# Mutating a minibinder against TsaE

The target is the bacterial tRNA threonylcarbamoyladenosine biosynthesis protein TsaE.

Target sequence: MLHVRTRSVDATRQVAAALEPLVRPGDVILLSGDLGAGKTAFVQGLAVALGIQERVTSPTFTLAASYEGRLRLHHLDVYRLDNLAEVLDLDLPELLEDRAVICIEWGEVVVPELPRDFLRIRIQLGHLEEIDDARVLEIEPIGPSWVSRNQQLNLAWADWVISETEDF

Starting binder: SERRLNEALNILMELMRFVNPDAAEEYARKLEEAVEKLKRGEDPKEVIKEIREIAKEFLPYVPDEYLREFLYLTFQLLRAMREYAAQ

Backbone model:
């Protein structure tokens, strides 16, 4: 598990952009954290790095949005209870076909439908005493495919990685 | 394995009986019948589709605070069914 600290929303976008070269077709990125933690900002940073020209916004009310870049990006948000019947109809494995990557906000409910390999990112608010916009991203590579990228993740995020003894 | 399939089914049915005992019996029986179809070798894609429909029909009986757990357990059953069918 890696810990990354960002000091602004732009830094969170930069962290996401630095991930893009390591993202492969079929990858799933699960984003969690409270409202306003930076989940959508992370997706925006990744989308820009993928070369997506459209404005990326959270699909909170529509469940899903799709964009074309270096990879097809499916951006899902499973926050609203009103969408749960639609989530039952969603075929996540089919969405991963055709060189696609899925980013899911609030997606713990669909973990059993995910491939065994996915990247879990939990975004937490930083402590108020340091910087108001600070965030800590807890990065958990799940499964052999993501675990094999651990050193590449550390190198890509070297400017933001913090040690466990640094705790926020 | 068949053990994991049976466990996933039982956990889901237990939640259903907990949240709505009056409605749960009909839908739990439908789930059991669908899982038995899979065990008899019926088409896994059709049986999985049947489970999704049963779950959708039960959703109105699930209180808001249990909706995410119900969905999560439904997806665990679907995963177990796919693993069972792949052996």
């Amino acid at each position: 598990m890696l810990h990354v600290r960002t000091r602004s929303v732009d830094a969170t976008r930069q962290v996401a952009a630095a991930l893009e070269p390591l993202v492969r077709p079929g990858d799933v990125i699960l984003l969690s954290g409270d409202l306003g933690a930076g989940k959508t900002a992370f997706v925006q940073g990744l989308a820009v790095a993928l070369g997506i020209q459209e404005r990326v916004t959270s699909p909170t009310f529509t469940l899903a949005a799709s964009y074309e870049g270096r990879l097809r990006l499916h951006h899902l948000d499973v926050y609203r209870l009103d969408n749960l019947a639609e989530v039952l109809d969603l075929d996540l494995p089919e969405l991963l076909e055709d060189r696609a990557v899925i980013c899911i906000e609030w997606g713990e409910v669909v973990v059993p439908e995910l491939p065994r390999d996915f990247l879990r990112i939990r975004i937490q608010l930083g402590h108020l005493e340091e910087i108001d916009d600070a965030r800590v991203l807890e990065i958990e590579p799940i499964g052999p495919s993501w675990v094999s990228r651990n050193q590449q993740l550390n190198l890509a995020w070297a400017d933001w990685v913090i040690s466990e003894t640094e705790d926020f | 394995s068949e053990r994991r399939l049976n466990e996933a089914l039982n956990i889901l049915m237990e939640l259903m009986r907990f949240v709505n005992p009056d409605a749960a019996e009909e839908y739990a029986r439908k789930l059991e019948e669908a899982v038995e179809k899979l065990k008899r070798g019926e088409d896994p894609k059709e049986v999985i589709k049947e489970i999704r429909e049963i779950a959708k029909e039960f959703l109105p009986y699930v209180p808001d605070e249990y909706l995410r757990e119900f969905l999560y357990l439904t997806f665990q059953l679907l995963r177990a069914m796919r693993e069972y069918a792949a052996q």

All structures and binding outcomes here are computed, not measured.

## Arginine 52 to isoleucine, aspartate 64 to phenylalanine, phenylalanine 75 to methionine

On binder helix 3, Arg52 hydrogen-bonds to the target's Leu88 backbone and forms a salt bridge with its Glu113. Binder loop residue Asp64 touches target Leu81, while Phe75, on binder helix 4, sits against target Val87, Leu88, Val110, Pro112 and Glu113. What do these mutations do together?

Prediction: The variant ranks far worse than the start, with no reliable binding pose. No single mutation can be blamed.

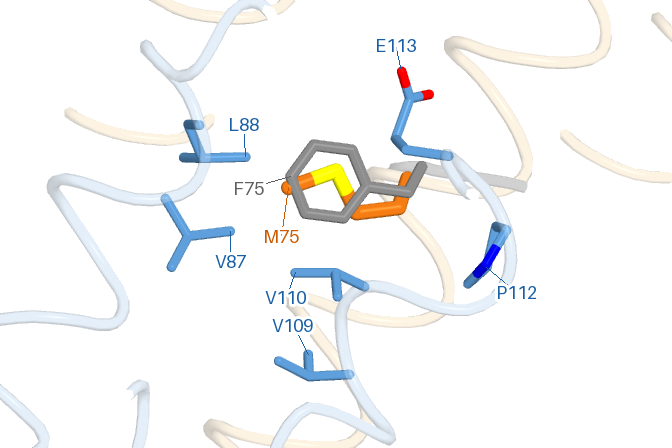
Phenylalanine 75 to methionine (old side chain gray, new orange) near target Val87, Leu88 and Pro112 (blue). Throughout, dashed lines are the polar contacts of just the one model drawn; the description keeps to bonds found in a majority of the models.

## Alanine 55 to methionine, aspartate 64 to isoleucine, phenylalanine 75 to tryptophan

Binder Ala55, on helix 3, touches target Leu88, as does Phe75. What if both grow and Asp64 turns hydrophobic?

Prediction: Predicted binding is much weaker, and the binder's placement is uncertain. Crowding around target Leu88 is one possible cause.

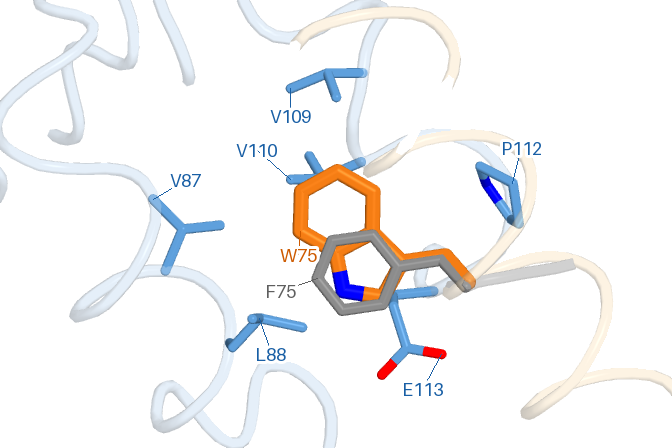
Phenylalanine 75 to tryptophan, overlaid on the earlier pose, near target Leu88 and Pro112.

## Arginine 52 to tyrosine, lysine 56 to tyrosine, phenylalanine 75 to histidine

Binder Lys56, on helix 3, lies against target Leu88 and pairs with Asp89. Can tyrosines replace it and Arg52 while histidine replaces Phe75?

Prediction: The modelled interaction gets far weaker, and no dependable complex emerges. Removing salt bridges and making the ring polar may both contribute.

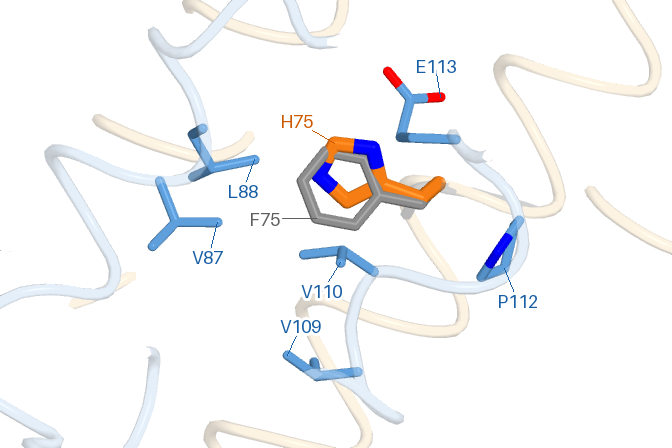
Phenylalanine 75 to histidine, overlaid on the earlier pose, near target Val87 and Val110.

## Alanine 55 to phenylalanine, aspartate 64 to leucine, arginine 82 to lysine

Binder Arg82, on helix 4, pairs with target Glu113. What if it changes along with Ala55 and Asp64?

Prediction: This combination ranks far worse and has no trustworthy pose. Keeping Phe75 is not enough, though the cause remains unresolved.

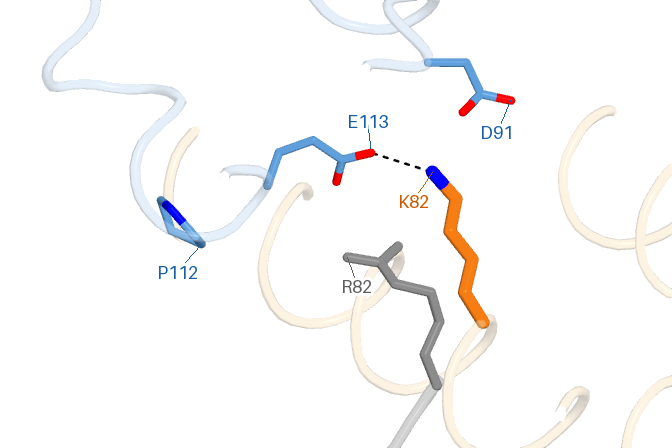
Arginine 82 to lysine near target Asp91, Pro112 and Glu113.

## Arginine 68 to glutamate

From helix 4, binder Arg68 hydrogen-bonds to the target backbone at Val78 and Tyr79 and touches Leu81. What does reversing its charge do?

Prediction: Predicted binding is weaker. Glu68 only grazes target Val109, and its neighbours lose their hold on target Leu81. The likely reason is that glutamate cannot donate hydrogen bonds to backbone carbonyls.

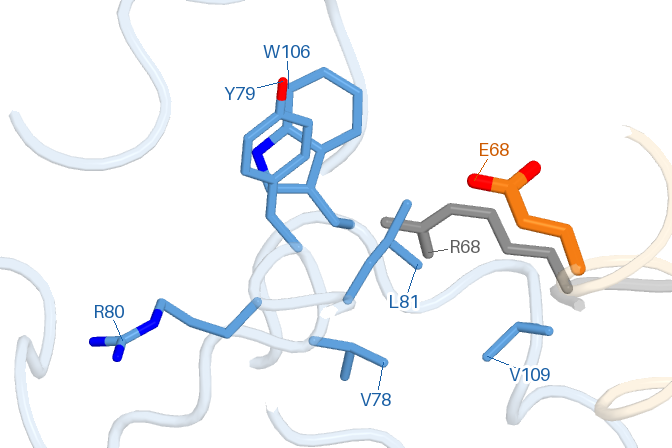
Arginine 68 to glutamate near target Val78, Tyr79 and Leu81.

## Glutamine 76 to tryptophan

Binder Gln76, on helix 4, rests on target Pro112. How does a large aromatic fare there?

Prediction: It ranks better and becomes the best design so far. Trp76 keeps that contact, and its flat face probably suits the proline ring. Elsewhere, binder Lys56 gains target Ala85, while Arg68 loses target Leu81.

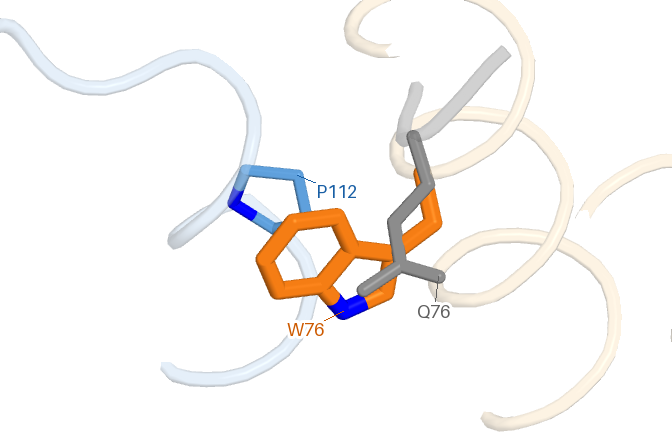
Glutamine 76 to tryptophan beside target Pro112.

## Leucine 67 to lysine

Binder Leu67, on helix 4, meets target Leu81 and Leu84. What happens if it becomes charged?

Prediction: The ranking is about the same, and leucine stays. Lys67 only brushes those leucines, suggesting that this packing contributes little.

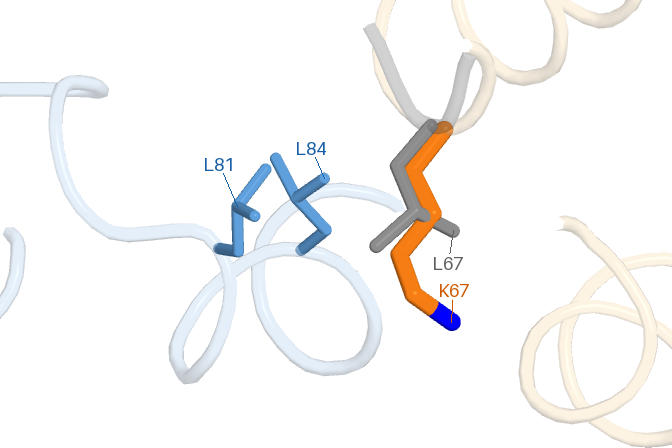
Leucine 67 to lysine near target Leu81 and Leu84.

## Lysine 56 to serine

Binder Lys56 now touches target Ala85 and Leu88 and pairs with Asp89. How does a short, neutral side chain compare?

Prediction: The modelled interaction gets weaker. Ser56 hardly reaches Ala85 and Leu88, and the salt bridge disappears, so length and charge probably both matter.

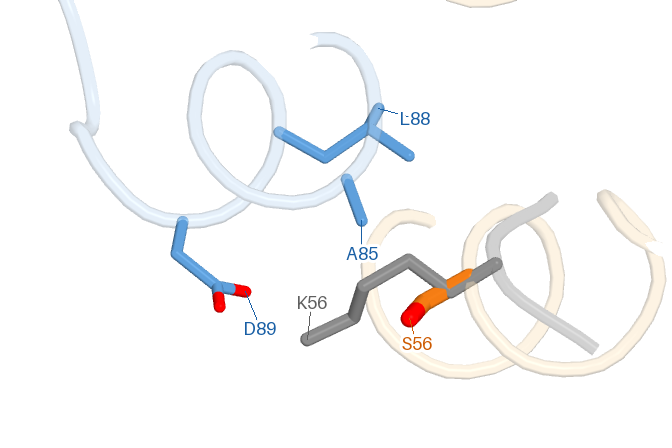
Lysine 56 to serine near target Ala85, Leu88 and Asp89.

## Phenylalanine 75 to glutamine

Binder Phe75 spans the target patch between Leu88 and Pro112. What if it alone becomes glutamine?

Prediction: Predicted binding is far weaker, with no convincing docked arrangement. A polar amide probably cannot replace the ring on this largely hydrophobic surface.

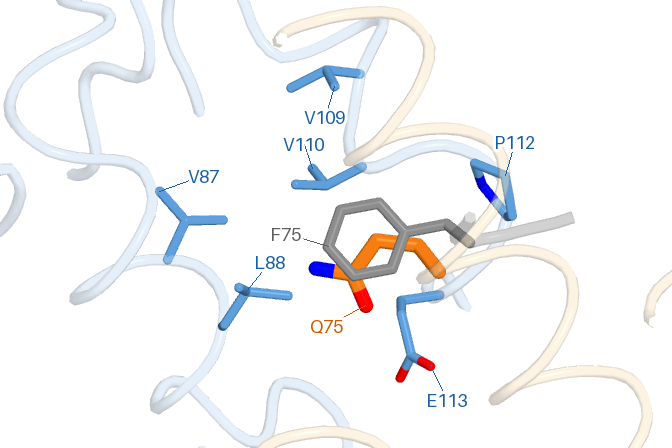
Phenylalanine 75 to glutamine near target Val87, Leu88 and Pro112.

## Arginine 79 to tryptophan

Binder Arg79, a helical turn beyond Trp76, also leans on target Pro112. What does tryptophan do here?

Prediction: The variant ranks worse. Trp79 makes scant contact with the proline, perhaps because its rigid ring cannot follow the path of flexible arginine.

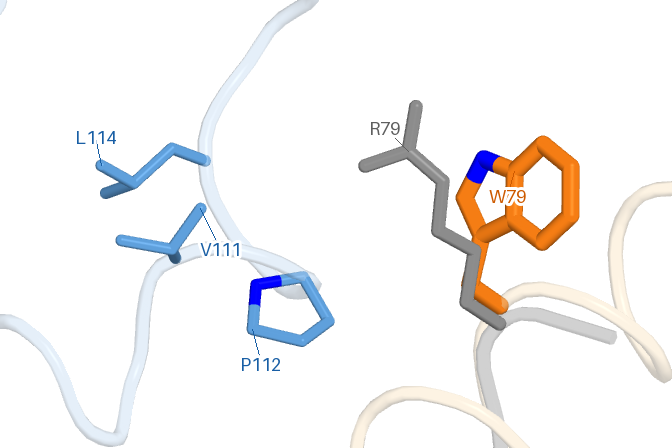
Arginine 79 to tryptophan near target Val111, Pro112 and Leu114.

## Leucine 71 to threonine

Binder Leu71, on helix 4, nestles among target Leu84, Val87, Leu88 and Val109. What follows from a smaller, more polar residue?

Prediction: Predicted binding is stronger, and Thr71 is carried forward alongside Trp76. It retains target Leu88 and Val109. Binder Arg68 gains target Leu81 and Val109, and binder Thr74 reaches Leu88. Less bulk may let these neighbours settle closer.

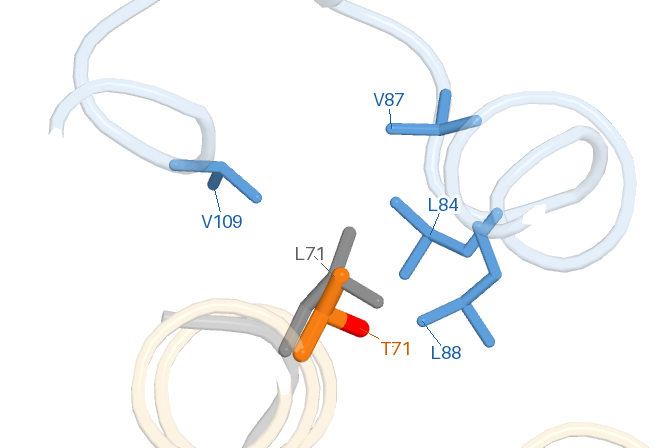
Leucine 71 to threonine near target Leu84, Val87, Leu88 and Val109.

## Aspartate 43 to serine, threonine 71 to valine, tyrosine 72 to arginine

Binder loop residue Asp43 has no consistent target contact. On helix 4, Thr71 touches target Leu88 and Val109, and Tyr72 touches target Val109 and Pro112. What if all three change?

Prediction: The modelled interaction gets stronger, and all three enter the best design so far. Val71 adds target Leu84, and Arg72 keeps tyrosine's partners, although binder Arg68 loses its bond to target Val78. Valine, threonine-sized but nonpolar, plausibly suits this patch, but its effect is not isolated.

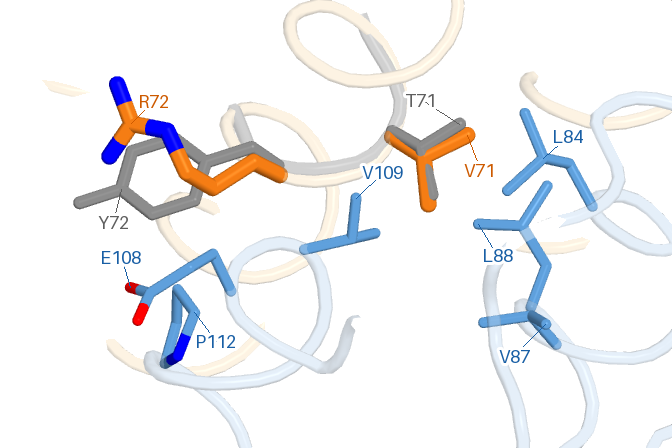
Threonine 71 to valine and tyrosine 72 to arginine near target Leu84, Leu88, Val109 and Pro112.

## Arginine 72 to tyrosine

Binder Arg72 lies across target Val109 and Pro112. What does restoring tyrosine do?

Prediction: Predicted binding is essentially unchanged, so arginine stays. Tyr72 touches the same residues. The preceding gain therefore probably comes from Val71, though Ser43 cannot be excluded.

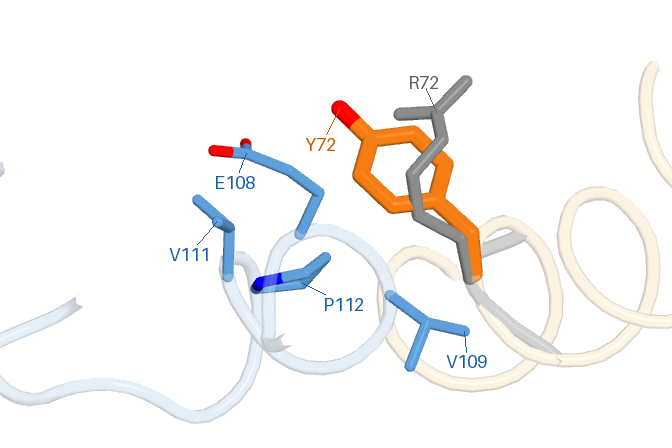
Arginine 72 to tyrosine near target Val109 and Pro112.

## Phenylalanine 75 to histidine

Binder Phe75 now touches target Val109 as well as its original partners. Can a smaller, polar ring serve?

Prediction: The design ranks far worse. His75 hydrogen-bonds to the target's Val109 backbone and keeps Val110, Pro112 and Glu113, but loses Val87 and Leu88. Binder Arg79 also nears the like-charged target Arg116. The new bond apparently cannot repay the lost hydrophobic packing.

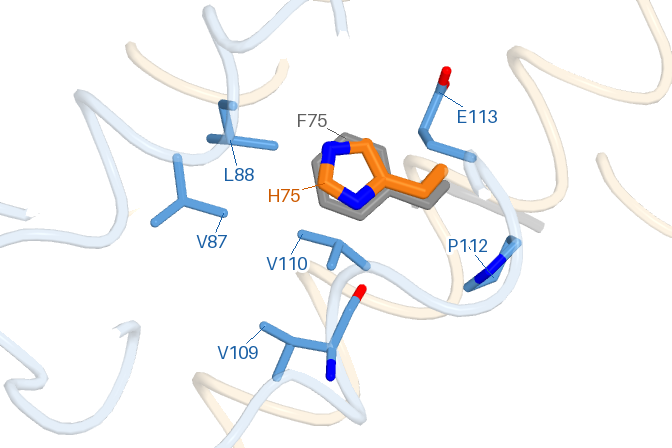
Phenylalanine 75 to histidine near target Val87, Leu88 and Val109.

## Arginine 68 to glycine

Binder Arg68 now bonds to the target's Tyr79 backbone and lies against its Leu81 and Val109. What happens without the side chain?

Prediction: The modelled interaction gets much weaker. Gly68 scarcely meets Val109, and binder Asp64 and Leu67 part from Leu81. As the glutamate variant also suggests, arginine seems to anchor this end of the interface. Glycine may loosen the helix too.

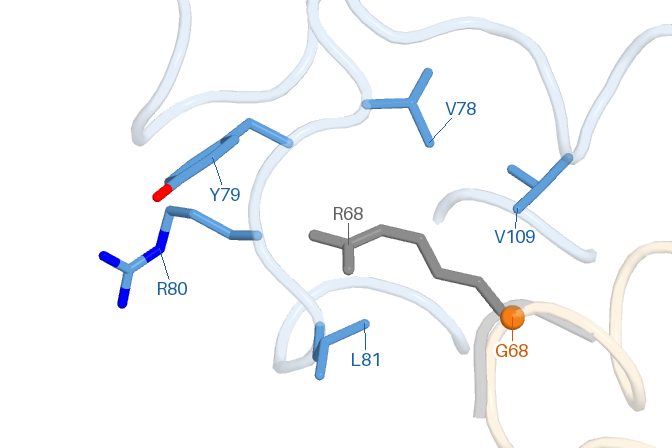
Arginine 68 to glycine near target Tyr79, Leu81 and Val109.

## Lysine 56 to tryptophan

Binder Lys56 runs along target Ala85 and Leu88 to its salt bridge with Asp89. How does a broad ring compare?

Prediction: Predicted binding is far weaker. Trp56 touches the same residues and hydrogen-bonds to Asp89, while binder Arg68 loses target Leu81 and binder Arg72 loses target Pro112. As with serine, the missing charge probably hurts, and bulk may also shift the binder.

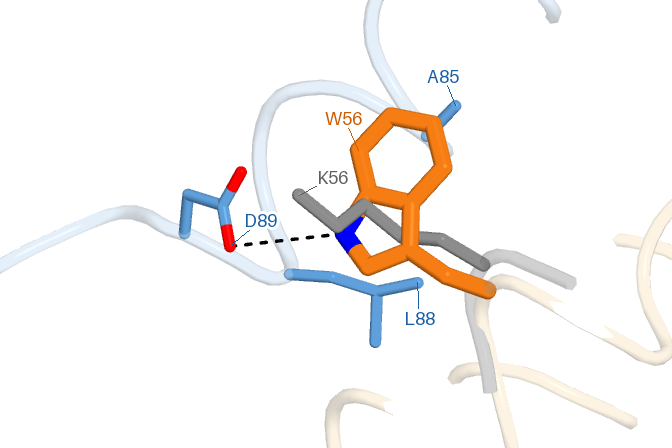
Lysine 56 to tryptophan near target Ala85, Leu88 and Asp89.

## Glycine 41 to serine

Binder Gly41 sits in a loop with no lasting target contact. Does adding a small side chain matter?

Prediction: The ranking holds about level, and glycine stays. Ser41 makes no persistent contact either, which likely explains the result.

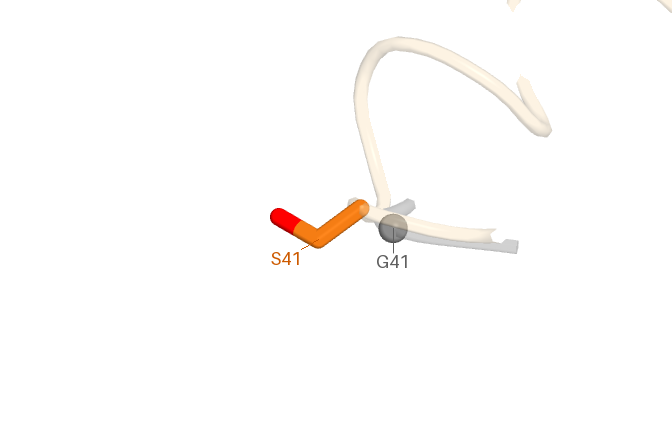
Glycine 41 to serine, with no target residue near enough to draw.

## What does TsaE want from a binder?

The best design overall ranks far better than the start and has a confidently predicted interface. It carries aspartate 43 to serine, leucine 71 to valine, tyrosine 72 to arginine and glutamine 76 to tryptophan.

Final binder: SERRLNEALNILMELMRFVNPDAAEEYARKLEEAVEKLKRGESPKEVIKEIREIAKEFLPYVPDEYLREFVRLTFWLLRAMREYAAQ

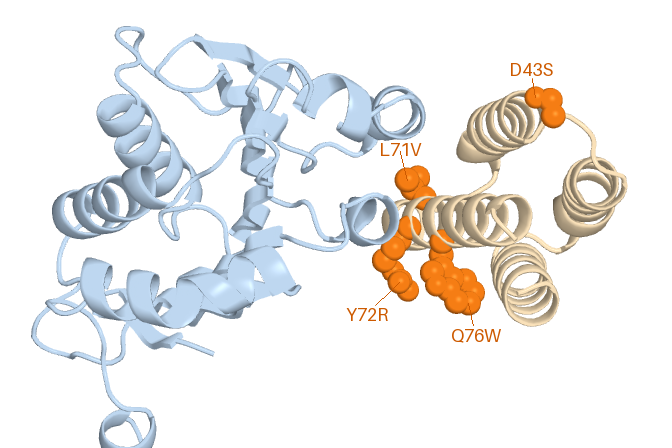
The final complex, with target pale blue, binder pale orange and side chains that differ from the start as orange spheres.

The predictions favor a carefully sized hydrophobic centre on binder helix 4: phenylalanine at 75 between target Leu88 and Pro112, a compact residue such as valine at 71, and tryptophan at 76 against Pro112. Around it they favor long, positive binder side chains, with Lys56 pairing with target Asp89, Arg68 holding the target's Tyr79 backbone, and Arg79 bonding to its Pro112 backbone in the final model. Binder Arg52 and Arg82 pair with target Glu113, though neither is tested alone. Positions 41, 67 and 72 tolerate the alternatives tried.

The predictions argue against polar replacements at 75, removing the charge at 56, giving up arginine at 68, and placing tryptophan at 79.